Nanobody design against a Fretibacterium nucleotidyltransferase

The target was a predicted nucleotidyltransferase from Fretibacterium, possibly a single domain of it: MLPSITLESEQGQLTKEHIAALIQPVAKKYGIKAVWIFGSRARGDHRPDSDVDLLIRLDGETVNGFAIGGIYNDLNKAIPNIDVDMIEESALEDRLKNLSRSHVNFKKNVLRERVLLYAEN

The starting binder was a nanobody (VHH): QVQLVESGGGLVQAGGTLKLSCAASGSSLSNYNVAWYRQAPGKQRELVASIRSEGGTNYADSVKGRFTISKDNAENTLYLRMNSLKPEDTAVYYCKARQTRFFYRESYWGQGTQVTVSS

Here is the predicted structure of the unmutated complex.
Amino acid sequence: MLPSITLESEQGQLTKEHIAALIQPVAKKYGIKAVWIFGSRARGDHRPDSDVDLLIRLDGETVNGFAIGGIYNDLNKAIPNIDVDMIEESALEDRLKNLSRSHVNFKKNVLRERVLLYAEN
Amino acid sequence: QVQLVESGGGLVQAGGTLKLSCAASGSSLSNYNVAWYRQAPGKQRELVASIRSEGGTNYADSVKGRFTISKDNAENTLYLRMNSLKPEDTAVYYCKARQTRFFYRESYWGQGTQVTVSS
Repeated sequence: MLPSITLESEQGQLTKEHIAALIQPVAKKYGIKAVWIFGSRARGDHRPDSDVDLLIRLDGETVNGFAIGGIYNDLNKAIPNIDVDMIEESALEDRLKNLSRSHVNFKKNVLRERVLLYAEN
Repeated sequence: QVQLVESGGGLVQAGGTLKLSCAASGSSLSNYNVAWYRQAPGKQRELVASIRSEGGTNYADSVKGRFTISKDNAENTLYLRMNSLKPEDTAVYYCKARQTRFFYRESYWGQGTQVTVSS
């Protein structure tokens, strides 16, 4: 018995389920409304050392640069040995109407491929 | 595309200091999230330190307080200053850059530089 990729994820691979467990204390600490994973790890075509790409939803009342920095640092601490990148949900908003086709496609790709890891009850 | 070349590795006694450099060419590092990783024999490559393009930094717990990551945009070079080196720091150190514009979504790696810390 032993699966292919998930078999080798025992200690040496980082699965979406493992990431969800690791980020939960951070999400609770900052009152994060939701966390999704996107990118290669969400698609399943990642390498073991691929970045962890997270999209987060915050309460609009708590969004500020210092909170964002704190969340970023704590997420990187929570997921050791891998670089964690994050985007706050409002950064995907099309506020200026003059965004490039690449920006629009990126936004579409993130929204299509994202997988929920955490949601506040 | 960006090309990355590490230098500054070598053999050093425990407690010693090294400064690694990662010279970038082909593109400015100012638009990249950049990082140092390391790989010890038989182990997975692991994050050591990173700088986001907006300046935020992160360190692995095992190197916090001993290592300092920095970036010189005018020299287009990423640095890692390593103080109080331990035998456990022995590894090949790699420079990594990832574009902040996710529509390209590629990571670029250097070839690595060997750091060996003798007891």

The site included an acidic patch on the target (Asp49, Asp51, Asp53, Asp83 and Asp85), a helical face bearing Tyr72 and Asn76, and a surface formed by Ile87, Ser102, His103 and Phe106. Residues are numbered sequentially along each chain, without an antibody numbering scheme. All structures and outcomes here are predictions from a structural model and have not been verified by experiment. Each candidate was made from the best design so far, called the reference, and compared with it.

Candidate 1. Binder Gly56 in CDR2, which had no steady target contact, was mutated to Ile. With this mutation, binding was expected to increase relative to the starting design. Ile56 packed against target Tyr72, and binder Phe103 gained contact with target Phe106. A branched hydrocarbon probably covered aromatic surface that glycine could not reach. This candidate became the reference.

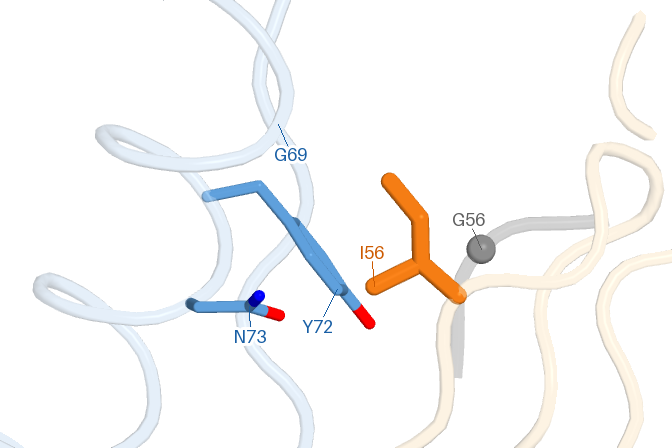
Gly56 to Ile near target Gly69, Tyr72 and Asn73, with the old side chain in gray, the new one in orange and target residues in blue. In every panel, a dashed line is a polar contact in that particular model; the description keeps to bonds found in a majority of the models.

Candidate 2. The mutations were Arg98 to Trp and Arg105 to Lys, both in CDR3. Arg98 had formed salt bridges with target Asp51 and Asp53, while Arg105 had paired with Asp53 and Asp85 and lain against Phe106. Against the reference, the pair likely lost heavily on binding, and was dropped. No reliable complex emerged. Trp removed a charge facing the acidic patch, and Lys lacks arginine's broad hydrogen-bonding group, so either could have been responsible.

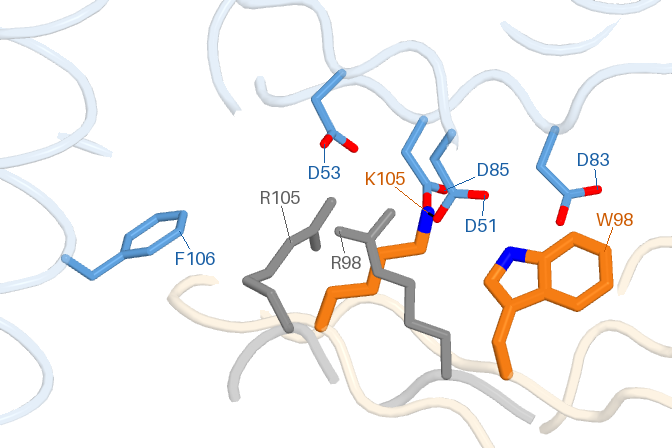
Arg98 to Trp and Arg105 to Lys near target Asp51, Asp53, Asp85 and Phe106.

Candidate 3. Binder Ser50 in CDR2 was mutated to Phe, and Phe103 in CDR3 to Pro. Ser50 had grazed target Tyr72 and Asp83, and Phe103 had rested on target Ser102, His103 and Phe106. The predicted effect on binding was strongly detrimental, and the reference stood. The binder's position became uncertain. A ring at 50 may have crowded the interface, or proline may have distorted CDR3.

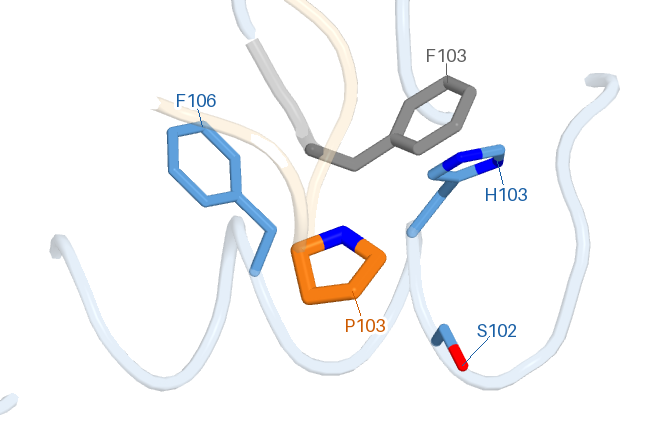
Phe103 to Pro near target Ser102, His103 and Phe106.

Candidate 4. CDR2 received Ile56 to Leu and Asn58 to Asp, at positions that had touched target Tyr72 and Asn76 respectively. In the predictions this set fell far short of the reference and was discarded. It gave no dependable pose. Both mutations preserved size, but Leu branches differently and Asp brought negative charge toward an already acidic site, and either might have mattered.

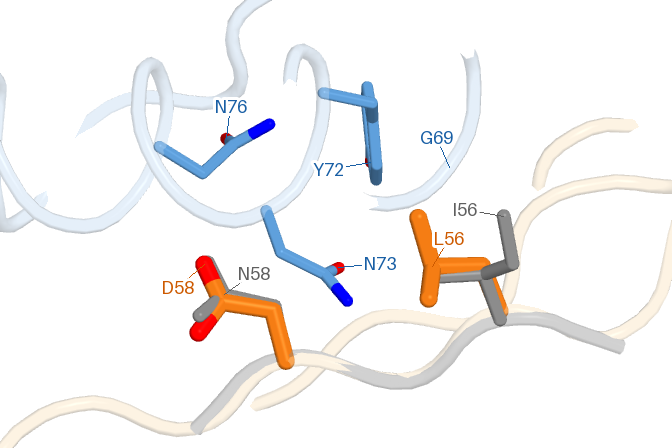
Ile56 to Leu and Asn58 to Asp, laid onto the earlier design's pose, near target Tyr72 and Asn76.

Candidate 5. Binder Phe102 and Phe103 were each mutated to Tyr. The former had contacted target Ile87, Leu92 and Phe106, and the latter target Ser102, His103 and Phe106. The variant was probably about as good a binder as the reference, which was retained. Tyr102 touched target Ile87, Ala91, His103 and Phe106 and hydrogen-bonded to the Ala91 backbone, while Tyr103 kept the old contacts. The hydroxyls apparently fitted but added little.

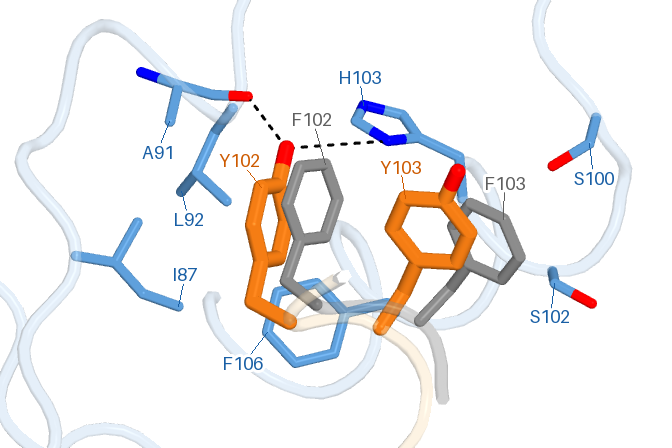
Phe102 to Tyr and Phe103 to Tyr near target Ile87, Ala91, His103 and Phe106.

Candidate 6. The mutations were Asn33 to Trp in CDR1 and Arg52 to Asn in CDR2. Asn33 had only brushed target Asp85, whereas Arg52 had formed a salt bridge with it and packed against Tyr72. Predicted affinity fell sharply, and neither mutation was kept. The model could not place the binder with confidence. Asn is too short and uncharged to replace arginine, though the bulky Trp may also have interfered.

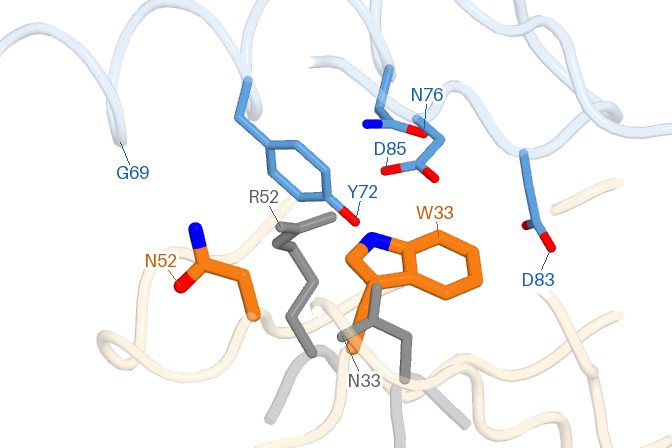
Asn33 to Trp and Arg52 to Asn near target Tyr72, Asp83 and Asp85.

Candidate 7. The same binder residues, both beside target Asp85, were changed by Asn33 to Gln and Arg52 to Tyr. Binding was expected to decrease greatly, leaving the reference in place. Again no trustworthy pose was found. Loss of the Arg52 salt bridge was a plausible shared cause, but position 33 had changed both times.

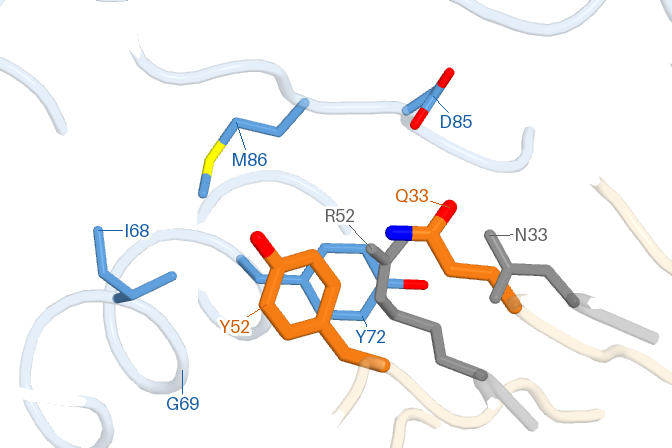
Asn33 to Gln and Arg52 to Tyr near target Tyr72, Asp85 and Met86.

Candidate 8. Binder Asn33, in marginal contact with target Asp85, was mutated to Tyr alone. This likely lost to the reference by a wide margin and was set aside. The binding mode was unresolved, which the weak original contact did not explain. Position 33 could therefore have contributed to the previous two results.

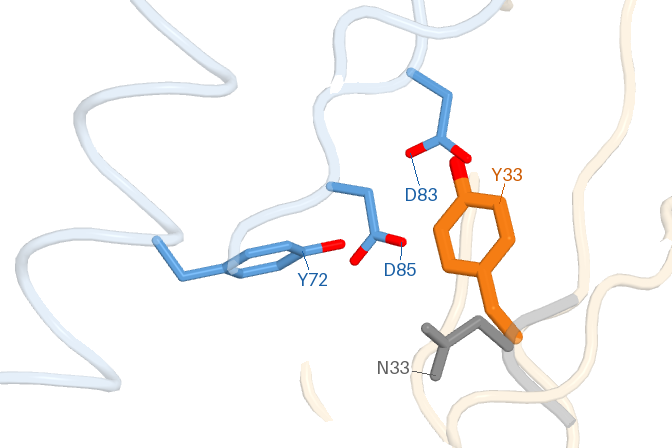
Asn33 to Tyr near target Tyr72, Asp83 and Asp85.

Candidate 9. CDR3 received Lys96 to Asn and Phe103 to Leu. Lys96 had paired with target Asp51 and Asp83, and Phe103 had covered target Ser102, His103 and Phe106. The modelled effect on binding was severely unfavorable, so the reference stayed. No convincing complex formed. Removing a positive charge from the acidic patch was a likely cause, although it was not separated from the Leu mutation.

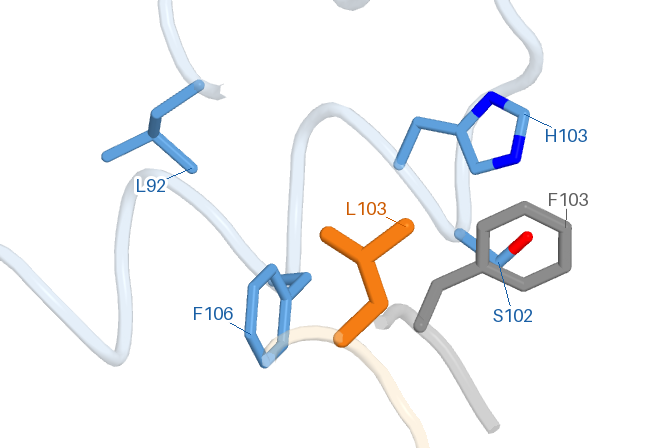
Phe103 to Leu, laid onto the earlier design's pose, near target Ser102, His103 and Phe106.

Candidate 10. Binder Arg98, the partner of target Asp51 and Asp53, was mutated to Tyr. This candidate was computed to underperform the reference by far and was not kept. Its pose was unreliable. Together with candidate 2, this single mutation suggested that a neutral ring could not replace the charge held between those carboxylates.

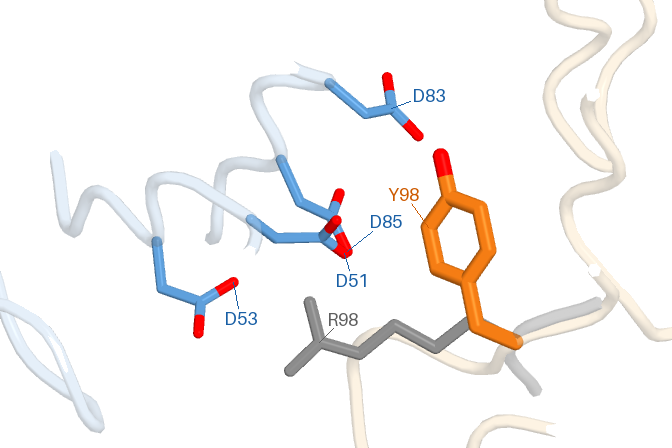
Arg98 to Tyr near target Asp51, Asp53, Asp83 and Asp85.

Candidate 11. Binder Asn33, at the edge of target Asp85, was mutated to Phe, and Phe103, on target Ser102, His103 and Phe106, to Trp. The variant was probably a roughly equal binder, and the reference was unchanged. Phe33 made no lasting contact, and Trp103 kept the same partners. Binder Asn58 gained a hydrogen bond to target Asn76, and binder Arg98 gained a salt bridge to Asp85 but lost its packing against Asp51. A ring could thus be tolerated at 33, and the contacts did not explain why Tyr had differed so much.

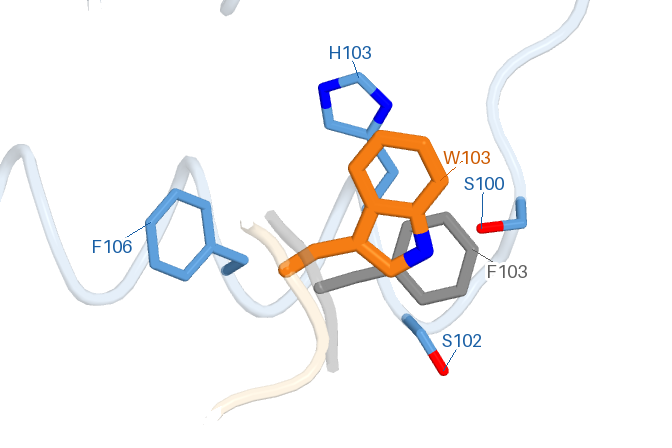
Phe103 to Trp near target Ser102, His103 and Phe106.

Candidate 12. The CDR3 mutations were Arg101 to Leu and Phe103 to Glu. Arg101 had made no steady contact, while Phe103 had lain on target Ser102, His103 and Phe106. Predicted affinity rose, and this became the reference. Leu101 packed against target Ile87, Arg95 and Phe106, with a backbone hydrogen bond to His103. Glu103 touched target Ser102 and Asn105 and hydrogen-bonded to the latter. Binder Phe102 left target Ile87 and Phe106, so Leu apparently took over that hydrophobic surface while Glu served the polar rim. Elsewhere, binder Asn33 and Arg52 gained hydrogen bonds to target Asp85 and the Met86 backbone respectively, and binder Ile56 reached target Gly69.

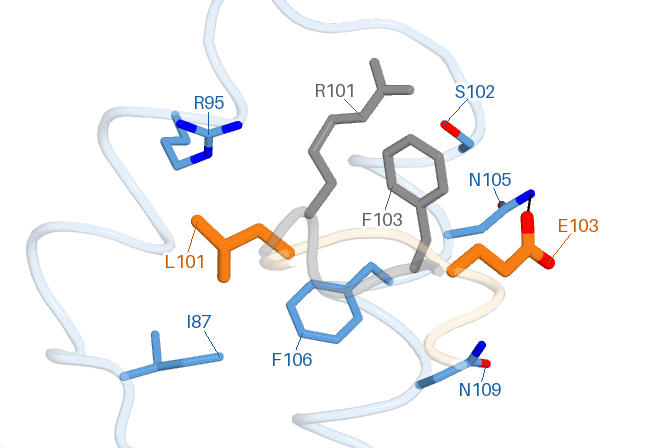
Arg101 to Leu and Phe103 to Glu, with the old binder laid onto the new pose, near target Ile87, Arg95, Asn105 and Phe106.

Candidate 13. Binder Asn33 was mutated to Gly and Ser50 to Tyr. They had been hydrogen-bonded to target Asp85 and Tyr72 respectively. Binding was expected to drop steeply, and both mutations were discarded. The binder had no well-defined placement. Gly removed a bonding side chain, and, as in candidate 3, a ring may have been too large for position 50.

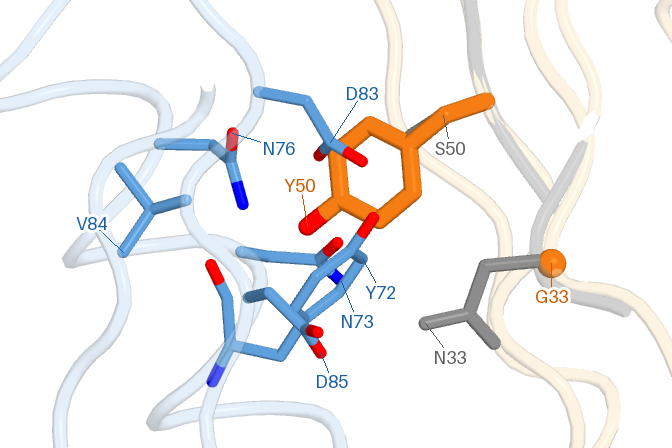
Asn33 to Gly and Ser50 to Tyr, laid onto the earlier design's pose, near target Tyr72, Asp83 and Asp85.

Candidate 14. CDR3 received Phe102 to Gly and Ser107 to Pro. Phe102 now only skimmed target His103 and Phe106, and Ser107 had no steady contact. The pair likely beat the reference on binding, and replaced it. Gly102 lightly touched target Ser102 and Phe106, and Pro107 made no lasting contact. Binder Arg98 gained a salt bridge to target Asp85, while Leu101 lost its backbone hydrogen bond. Glycine's flexibility or proline's rigidity may have suited the loop's shape, but neither was tested alone.

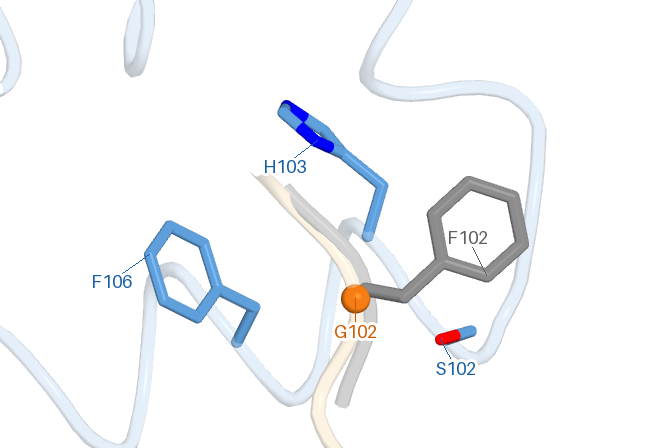
Phe102 to Gly near target Ser102, His103 and Phe106.

Candidate 15. Binder Asn58, against target Tyr72 and Asn76, was mutated to Ser, and binder Arg105, against target Asp53, Asp85 and Phe106, to Lys. The predicted effect on binding was very damaging, and the reference stood. No credible pose remained. Lys105 had also been present in candidate 2, hinting that charge alone was insufficient there, though the smaller Ser58 may have contributed.

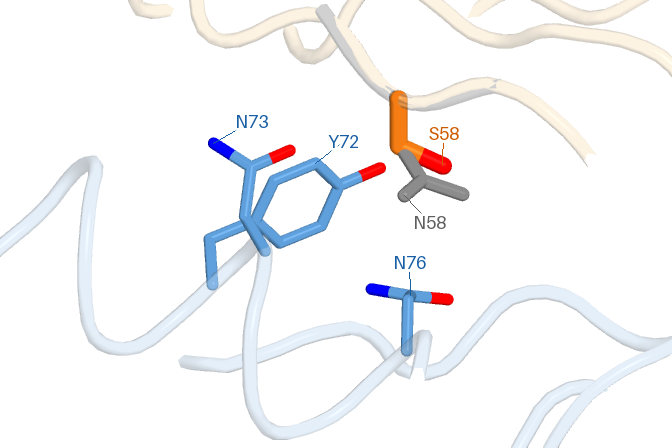
Asn58 to Ser, laid onto the earlier design's pose, near target Tyr72, Asn73 and Asn76.

Candidate 16. Binder Glu103 was mutated to Tyr. It had packed against target Ser102 and Asn105, with a backbone hydrogen bond to the former and a further hydrogen bond to the latter. The candidate was predicted to underperform the reference and was dropped. Tyr103 merely grazed target Phe106, and binder Leu101 lost contact with target Ile87. In this version of the loop, Glu's polar contacts seemed more useful than a ring.

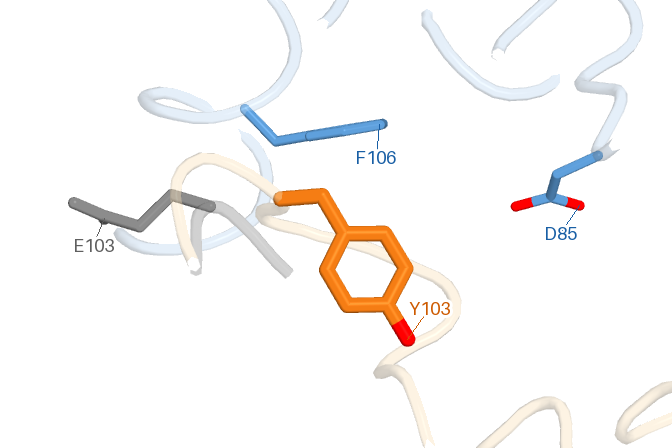
Glu103 to Tyr, with the old binder laid onto the new pose, near target Asp85 and Phe106.

Candidate 17. The CDR2 mutations were Ile56 to Arg and Asn58 to Val. Ile56 had covered target Ile68, Gly69 and Tyr72, and Asn58 had touched Tyr72 and Asn76. The variant was probably the weaker binder and was not carried forward. Val58 kept its partners, but Arg56 no longer reached Ile68. Binder Ser50 moved its hydrogen bond from target Tyr72 to Asp83, which binder Lys96 also engaged. Binder Asn33 lost its bond to target Asp85, and Leu101 its contact with Ile87. A charged side chain may have suited this nonpolar spot poorly, although Val58 could share responsibility.

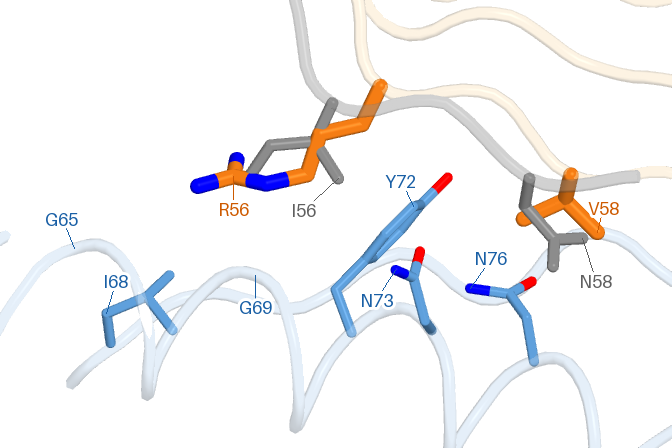
Ile56 to Arg and Asn58 to Val near target Ile68, Gly69, Tyr72 and Asn76.

Candidate 18. Binder Asn58, lying on target Tyr72 and Asn76, was mutated to Phe. Predicted affinity held about steady, and the reference was kept. Phe58 added contact with target Asn73, but binder Arg52 lost its salt bridge to target Asp85 and binder Leu47 its contact with Ile82. The gain and losses may have cancelled.

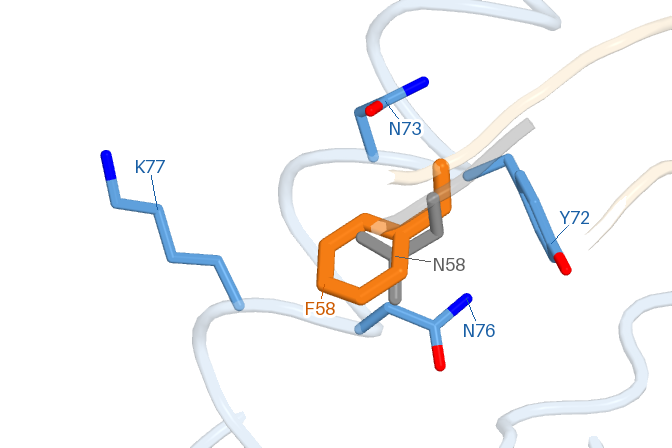
Asn58 to Phe near target Tyr72, Asn73, Asn76 and Lys77.

The best design overall was candidate 14, carrying Gly56 to Ile, Arg101 to Leu, Phe102 to Gly, Phe103 to Glu and Ser107 to Pro. It was predicted to bind far better than the starting design, with a confidently modelled interface. Its sequence was: QVQLVESGGGLVQAGGTLKLSCAASGSSLSNYNVAWYRQAPGKQRELVASIRSEGITNYADSVKGRFTISKDNAENTLYLRMNSLKPEDTAVYYCKARQTLGEYREPYWGQGTQVTVSS

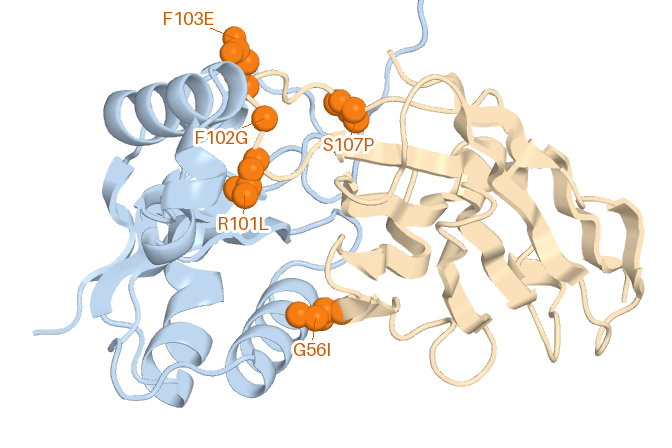
The final complex, with the target in pale blue, the binder in pale orange and side chains that differ from the start as orange spheres.

The predictions favored positive charge against target Asp51, Asp53 and Asp85, supplied by binder Arg52, Lys96, Arg98 and Arg105. Every candidate that replaced one of these fared far worse, although only Arg98 was mutated alone. Binder Asn33 and Ser50 provided compact hydrogen-bonding partners for target Asp85 and Tyr72. In the framework, binder Tyr37 and Leu47 held the target's Asn81 to Asp83 stretch through hydrogen bonds to its backbone, but were never varied.

Around that polar core, the predictions favored aliphatic side chains on hydrophobic surfaces, with binder Ile56 on target Ile68, Gly69 and Tyr72, and binder Leu101 on target Ile87 and Phe106. They also favored binder Glu103 beside target Ser102 and Asn105, and Gly102 with Pro107 as a pair. They argued against neutralizing the basic residues, shortening Arg105 to Lys, placing a ring at binder position 50 or 98, or putting Tyr at 33. Aromatic substitutions at binder positions 58, 102 and 103 brought no predicted gain.